User: What surface does the binder cover on this target, a LysR family transcriptional regulator from Alphaproteobacteria?

Target sequence: MARRLPPFAALRAFEAAARAGSLAEAAEELLISSSAVSHQIKSLETFVSARLFLREQTGLKLTEIGEKYLEGWATHSIASRQARFR

Starting minibinder, 91 residues: SEEELFEELIRRAPPQFRPLYRRVGETYGGGLEAIEELEFQIEFAYRITEAALRQARSPEERRRIEEALEQKRSALEIIRRFREEMERRRR

Structure prediction before any mutation:
Amino acid sequence: MARRLPPFAALRAFEAAARAGSLAEAAEELLISSSAVSHQIKSLETFVSARLFLREQTGLKLTEIGEKYLEGWATHSIASRQARFR
Amino acid sequence: SEEELFEELIRRAPPQFRPLYRRVGETYGGGLEAIEELEFQIEFAYRITEAALRQARSPEERRRIEEALEQKRSALEIIRRFREEMERRRR
């Protein structure tokens, strides 16, 4: 993998959708269908028992819980990289 | 071997968690790095599930989320035992 984030399609779909604010743009980035991105995100939401996105007129937005989830992965990724450089 | 320990960890996992365990093992090599990553992912999911519990709107939803929390807590206890065993073997 290209990043030190977890290897799971669901987490990659979540991260891409959060960054892009759009299922279509995330799907384009990941080279999969929009329905596949949506399915991956729903699978993650089921796993954590929480909604991670709200659909608004302007696109996808993270819920409060979604923000905590994204922040925690970003922090983990940085720490993991730094630990390996020692 | 550490790989044999990781395969046993997968066998002890709840069936619905096994795809996650297997993918982590495939990515990180089935040793201490894989277990540490798995522990992080389950711990983190646990904290997010706790946050969801605070937002539960019915007794049924609360009960469902509490079940999910217990499932993750039980899995974490097993993961931690296996991590400790792998650490011990590396000393």
């Amino acid at each position: 993998m290209a990043r030190r984030l977890p290897p799971f399609a669901a987490l990659r779909a979540f991260e891409a959708a959060a960054r892009a604010g759009s299922l279509a743009e995330a799907a384009e980035e990941l080279l999969i269908s929009s329905s596949a991105v949506s399915h991956q995100i729903k699978s993650l939401e089921t796993f954590v028992s929480a909604r991670l996105f709200l659909r608004e007129q302007t696109g996808l937005k993270l819920t409060e819980i979604g923000e905590k989830y994204l922040e925690g992965w970003a922090t983990h990724s940085i720490a993991s990289r730094q630990a390996r450089f020692r | 071997s550490e790989e044999e320990l990781f395969e046993e960890l997968i066998r002890r996992a709840p069936p619905q968690f096994r795809p996650l365990y297997r993918r982590v093992g495939e990515t990180y090599g089935g040793g201490l790095e894989a277990i540490e990553e798995l522990e992080f992912q389950i711990e983190f999911a646990y904290r997010i599930t706790e946050a969801a519990l605070r937002q539960a709107r019915s007794p049924e939803e609360r009960r469902r989320i509490e079940e999910a929390l217990e499932q993750k807590r039980s899995a974490l206890e097993i993961i931690r035992r296996f991590r400790e065993e792998m650490e011990r073997r590396r000393r």

Reply: It covers a largely nonpolar surface: the target's loop at Pro7 and Phe8, a helix end at Phe47 and Val48 leading into Ser49, and a helical face from Ile65 to His76. The binder meets it with its second, third and fourth helices. All structures and changes in binding here are computed, not measured. Each variant is compared with the incumbent, the best design up to that point.

User: What does Ala68 to Tyr do in the binder?

Reply: It is predicted to be tolerated, with no gain. Ala68, on the fourth helix, only grazes the target's Ser49, while the ring rests against it. Other contacts come and go, with the binder's Lys72 easing off the target's Phe47, so the changes may cancel. Alanine stays.

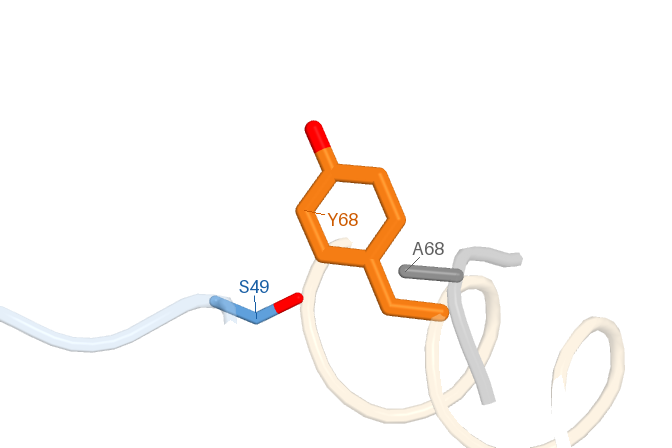
Ala68 to Tyr beside the target's Ser49, with the old side chain gray, the new one orange and target residues blue. Only one of the repeated predictions is pictured each time, with dashes for its possible hydrogen bonds; a bond that most other predictions lack is treated as absent in the text.

User: And Arg23 to Gln with Arg91 to Gln?

Reply: The pair is expected to enhance affinity and becomes the incumbent. Position 23, on the second helix, lies against the target's Phe8 either way, and position 91, at the binder's tail, makes no lasting contact. Shedding positive charge may suit the target's arginine-rich start, but the contacts show no cause, and neither substitution can be credited alone.

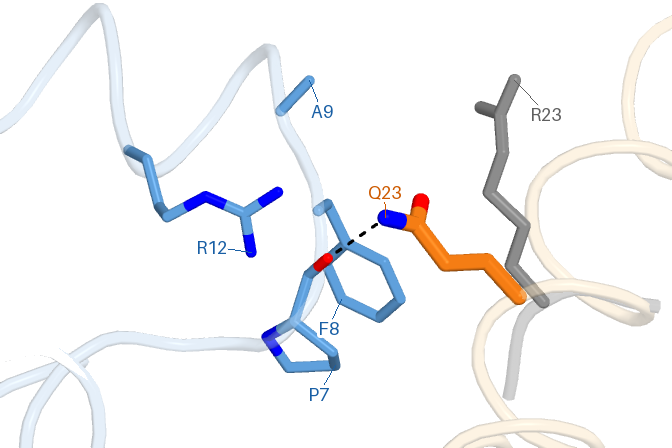
Arg23 to Gln near the target's Pro7, Phe8, Ala9 and Arg12.

User: What about Phe44 to Gln?

Reply: This variant ranks higher and is carried forward. On the third helix, Phe44 presses against the target's Tyr69, Gly72 and Trp73, whereas glutamine just brushes the first two. Thinner contact does not explain a gain, though a flexible side chain might let the helices settle together more easily than a rigid ring does.

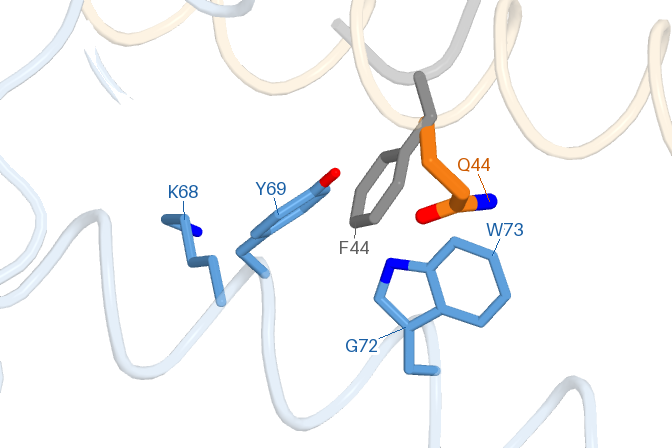
Phe44 to Gln facing the target's Lys68, Tyr69, Gly72 and Trp73.

User: How does Glu36 to Gln fare?

Reply: It ranks level with the incumbent and is not kept. Neither side chain at this third-helix position holds a contact with the target, so the charge seems to matter little.

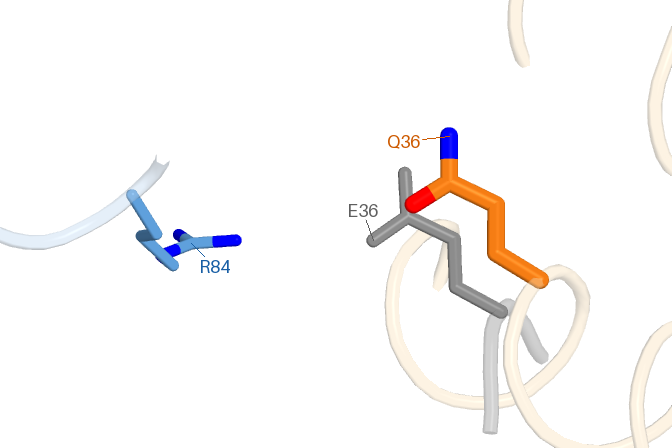
Glu36 to Gln, shown with the target's Arg84.

User: What happens with Ile42 to Asp?

Reply: It is expected to reduce affinity, so isoleucine remains. Ile42, on the third helix, skims the target's Phe47. Aspartate sits more firmly against that ring, but a carboxylate probably pays heavily for giving up water there. The interface also shifts: the binder's Gln23 gains a hydrogen bond to the backbone of the target's Ala9, while its Ala52 and Lys72 lose their packing on the target's Ala50 and Phe47.

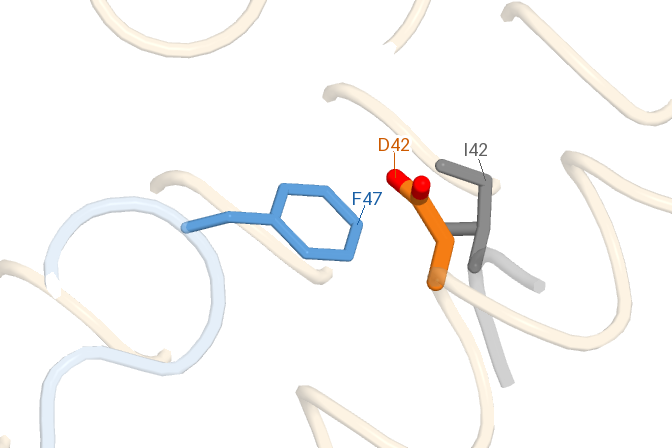
Ile42 to Asp next to the target's Phe47.

User: And Glu37 to Trp?

Reply: No real change in affinity is expected, and glutamate stays. From the third helix, Glu37 hydrogen bonds to the target's His76. Tryptophan replaces that bond with packing against the target's Pro6, Trp73 and His76, apparently an even trade.

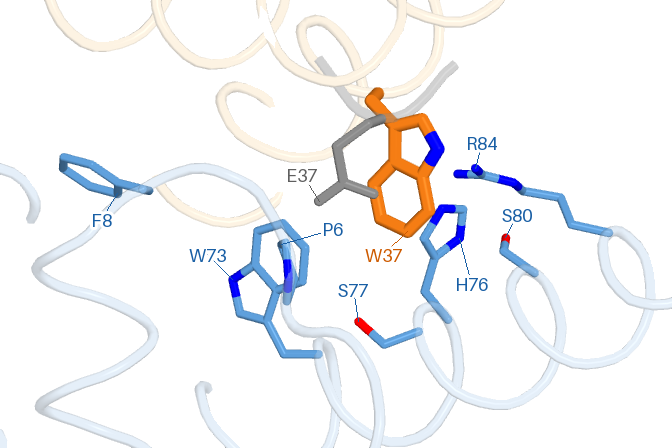
Glu37 to Trp among target residues including Pro6, Trp73 and His76.

User: What of Glu33 to Asp together with Gln44 to Val?

Reply: That combination is predicted to be severely damaging and is dropped. Glu33, on the third helix, forms a salt bridge with the target's Arg84, which the shorter aspartate loses. Valine rests on the target's Tyr69, where glutamine only grazed Tyr69 and Gly72, but its branching near the backbone is less favorable in a helix. Either substitution, or both, could be responsible.

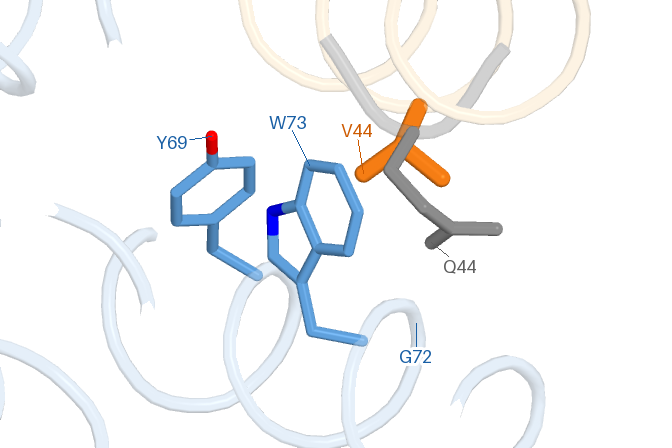
Gln44 to Val opposite the target's Tyr69, Gly72 and Trp73.

User: How about Ala45 to Val?

Reply: It ranks far lower, so alanine is retained. Ala45, in the middle of the third helix, sits against the target's Phe47. Valine touches both Phe47 and Val48, while the binder's Lys72 loses its packing on Phe47. The likely reading is that this space fits a methyl group, and a branched side chain disturbs the close approach.

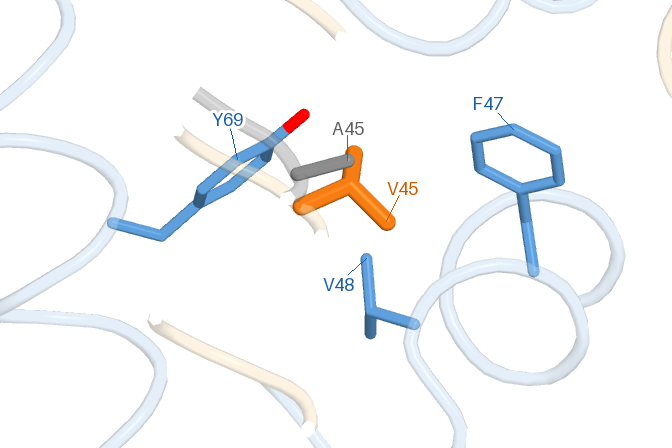
Ala45 to Val by the target's Phe47, Val48 and Tyr69.

User: What does Ala68 to Asn do?

Reply: The prediction is neutral, and the incumbent stands. Asparagine turns alanine's glancing contact with the target's Ser49 into a hydrogen bond. Such a bond may merely replace one with water, and as with tyrosine, more contact from this position brings no benefit.

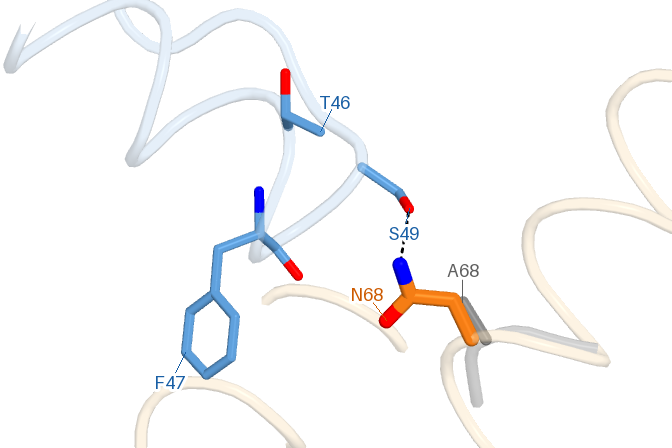
Ala68 to Asn near the target's Thr46, Phe47 and Ser49.

User: And Gln23 to His with Val24 to Ala?

Reply: Together they are predicted to be tolerated, without improvement, and neither is kept. In this comparison both original residues lean on the target's Pro7. Histidine keeps that contact, adds Phe8 and hydrogen bonds to the Pro7 backbone, while alanine falls out of reach. One substitution may offset the other.

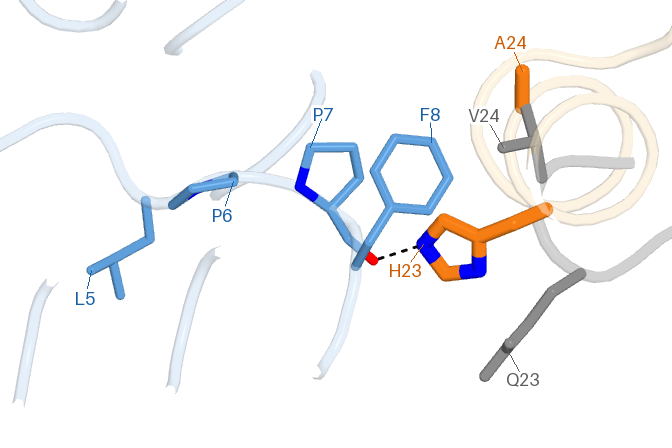
Gln23 to His and Val24 to Ala along the target's Leu5, Pro6, Pro7 and Phe8.

User: What about the binder's Tyr28 to His and Ile65 to Asn?

Reply: The ranking hardly moves, so the incumbent holds. Position 28, on the second helix, has no persistent target contact with either ring. On the fourth helix, asparagine loosens isoleucine's contact with the target's Ser49. Meanwhile the binder's Thr49 picks up that serine and its Lys72 slips off the target's Phe47, suggesting an edge that can rearrange cheaply.

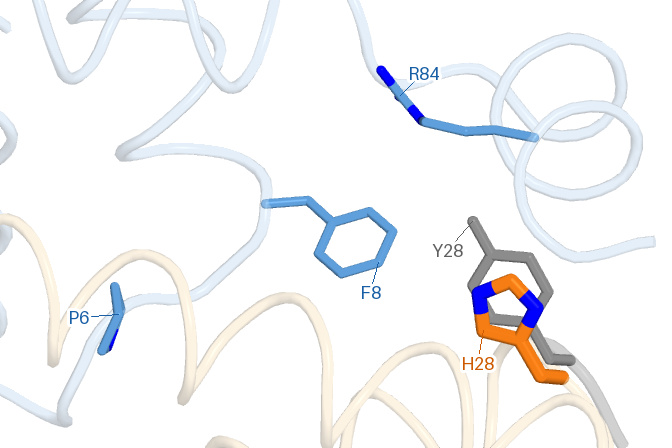
Tyr28 to His, shown with the target's Pro6, Phe8 and Arg84.

User: How do Ile42 to Phe and Ala51 to Met fare together?

Reply: They are predicted to be advantageous, and both enter the incumbent. Phenylalanine makes fuller contact with the target's Phe47 than isoleucine did, although the binder's Lys72 stops packing there. Further along the third helix, Ala51 reaches only the target's Ile65, while methionine extends to Lys68 too, plausibly covering the nonpolar stem of that lysine. This variant alone cannot divide the credit.

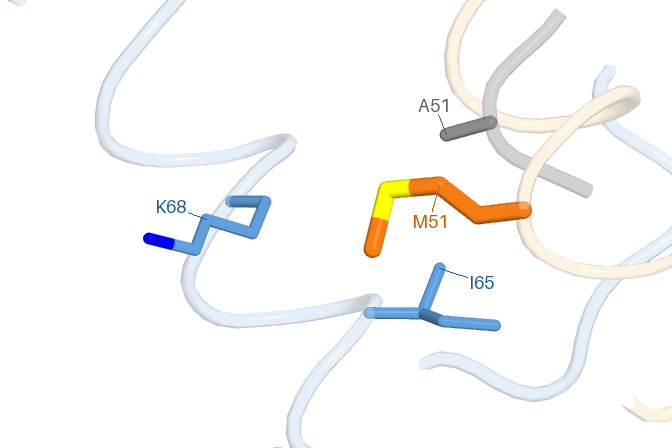
Ala51 to Met beside the target's Ile65 and Lys68.

User: And Gln41 to Asn?

Reply: Predicted affinity is essentially unchanged, and glutamine stays. Both amides lie against the target's Trp73 from the third helix, so the shorter one seems sufficient. The binder's Ile65 and Lys72 regain packing on the target's Ser49 and Phe47, to no evident advantage.

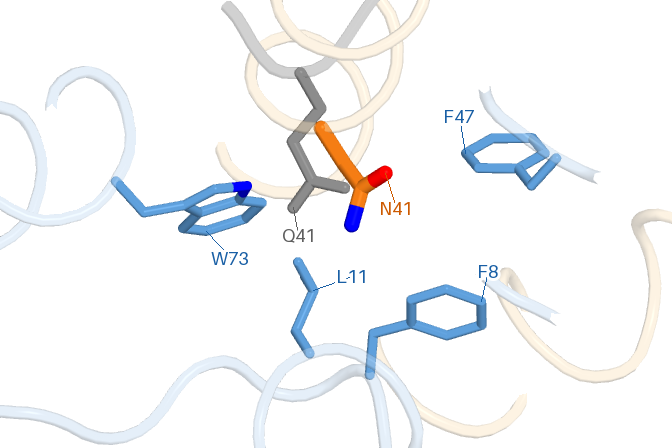
Gln41 to Asn amid the target's Phe8, Leu11, Phe47 and Trp73.

User: What does the binder's Ile65 to Leu do?

Reply: It ranks higher and becomes the incumbent. Isoleucine has no stable target contact in this comparison, leucine just grazes the target's Ser49, and the binder's Ala52 loses touch with the target's Ala50. Those contacts hardly account for the gain. Leucine favors helices more than isoleucine does, so it may steady the binder's fourth helix.

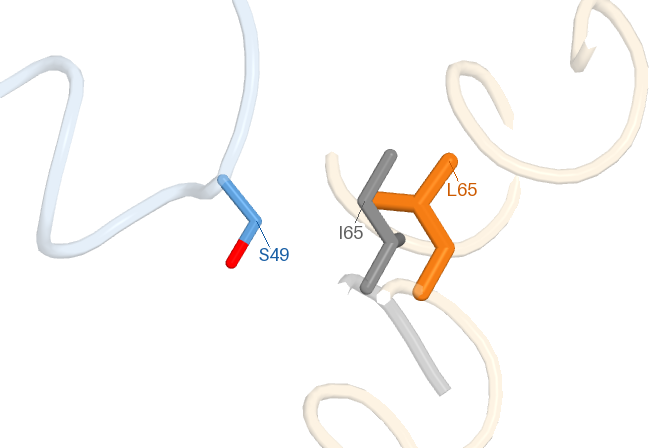
The binder's Ile65 to Leu near the target's Ser49.

User: What about Gln23 to Glu with Ala45 to Val?

Reply: The pair is expected to reduce affinity and is set aside. Position 23 still touches the target's Phe8, and position 45 its Phe47 and Val48. However, the binder's Thr49 and Lys72 lose their packing on the target's Ser49 and Val48. Valine is the likelier cause, given its earlier result alone, while glutamate's effect is unresolved.

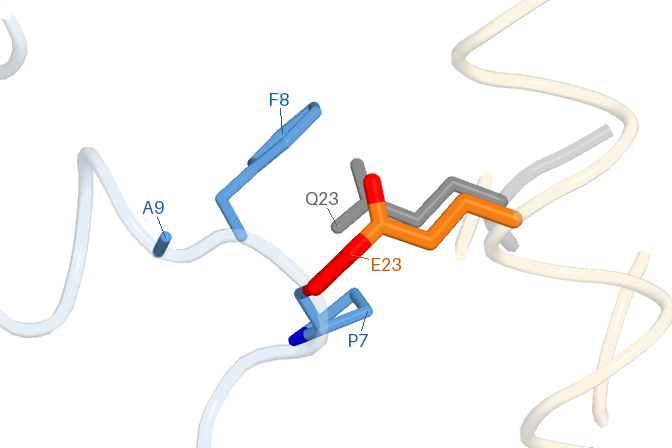
Gln23 to Glu by the target's Pro7, Phe8 and Ala9.

User: And changing Phe42 to Ile?

Reply: The reversal is predicted to be tolerated but no better, so phenylalanine remains. Both side chains rest on the target's Phe47, and the binder's Leu65 settles closer to the target's Ser49. This suggests that Met51 supplied most of the earlier joint gain. Considering aspartate too, position 42 seems to need nonpolar character more than a ring.

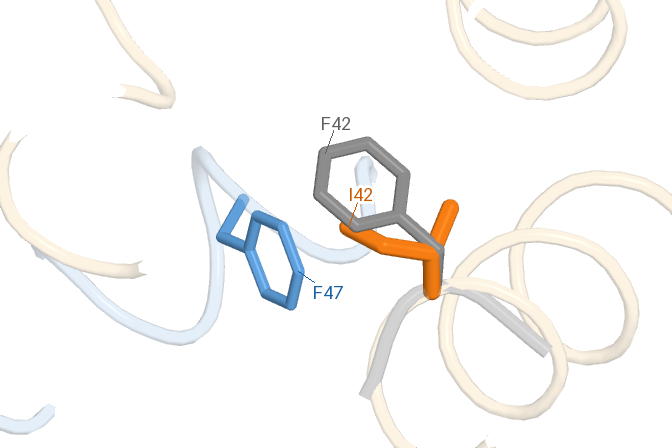
Phe42 to Ile against the target's Phe47.

User: What happens with Met51 to Ala and Lys72 to Leu?

Reply: This variant ranks far lower and is discarded. In the incumbent, Met51 covers the target's Ile65 and Lys68. Lys72, from the fourth helix, lies along the target's Val48 and hydrogen bonds to Ser49 and the backbone of Phe47. The variant has no reliably predicted placement, so its contacts cannot be read. Alanine shortens the reach and leucine cannot make those bonds, but their shares of the loss are unknown.

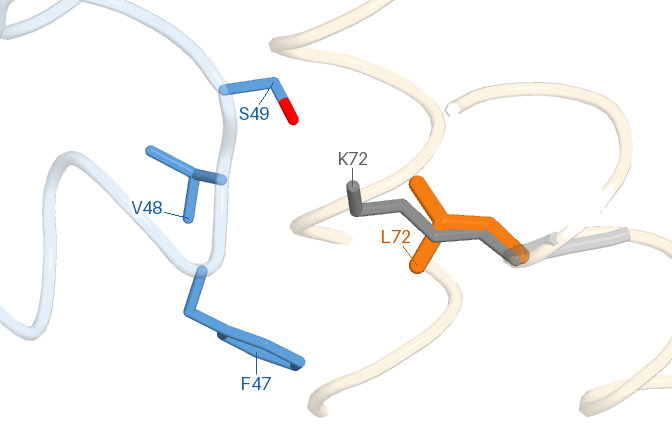
Lys72 to Leu, laid onto the earlier design's pose, near the target's Phe47, Val48 and Ser49.

User: How about Gln55 to Gly?

Reply: It ranks alongside the incumbent and is not adopted. Gln55, late in the third helix, only brushes the target's Glu64 and Ile65, so glycine probably gives up little in losing them. A salt bridge also appears between the binder's Glu37 and the target's Arg81, with no net benefit.

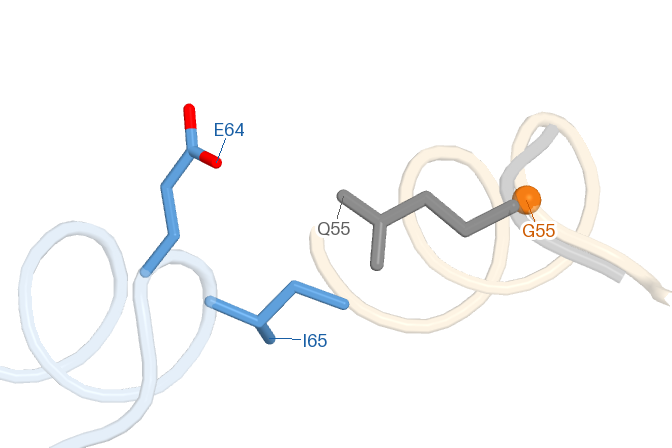
Gln55 to Gly near the target's Glu64 and Ile65.

User: And Lys72 to Phe?

Reply: It is predicted to be highly damaging, and lysine stays. The ring rests on the target's Phe47 but gives up the hydrogen bonds to that residue's backbone and to Ser49, along with the Val48 contact. The binder's Thr49 also loses Ser49, while its Gln23 gains the target's Pro7. Lysine's positive amine probably satisfies exposed oxygens at the end of the target's helix, which a ring cannot do.

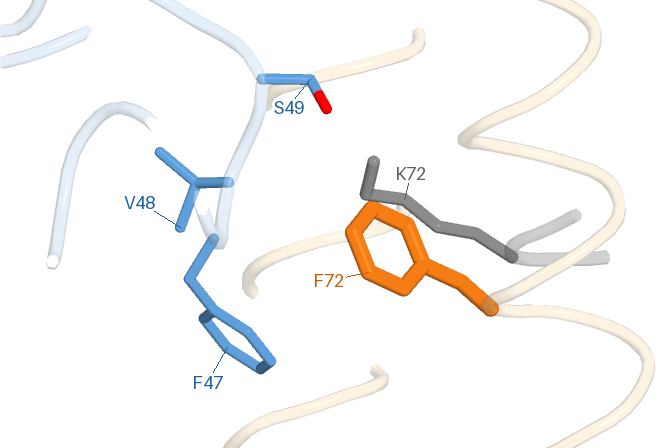
Lys72 to Phe beside the target's Phe47, Val48 and Ser49.

User: Which design is best overall, and what does this target want from a binder?

Reply: The best carries Arg23 to Gln, Ile42 to Phe, Phe44 to Gln, Ala51 to Met, Ile65 to Leu and Arg91 to Gln. It ranks far higher than the start, with a confidently predicted interface.

Final sequence: SEEELFEELIRRAPPQFRPLYRQVGETYGGGLEAIEELEFQFEQAYRITEMALRQARSPEERRRLEEALEQKRSALEIIRRFREEMERRRQ

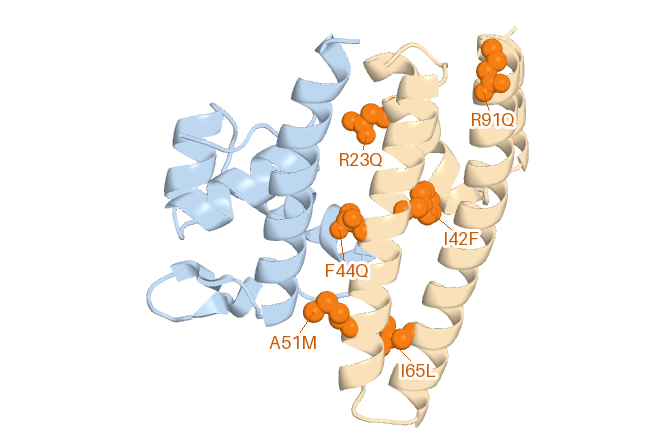
The final complex, with the target pale blue, the binder pale orange and side chains that differ from the start as orange spheres.

The predictions favor a nonpolar surround for the target's Phe47, supplied by the binder's Phe17, Leu20, phenylalanine or isoleucine at 42, and a small alanine at 45. They favor lysine at binder position 72, bonding to the target's Phe47 backbone and Ser49, while the binder's Thr49 bonds to the neighboring Val48 backbone.

Along the target's helical face, the binder's Phe40 and Ile48 provide packing, though neither is varied here. The predictions prefer glutamine to phenylalanine at binder position 44 and appear to reward a long nonpolar methionine at 51. Leucine is favored at 65, as are the paired glutamines at 23 and 91, while 36, 55 and 68 look permissive.

They argue against aspartate at 42, valine at 45, phenylalanine at 72, and combining aspartate at 33 with valine at 44. Added contact alone is a poor guide: the modelled site favors close nonpolar fit with its backbone hydrogen bonds intact.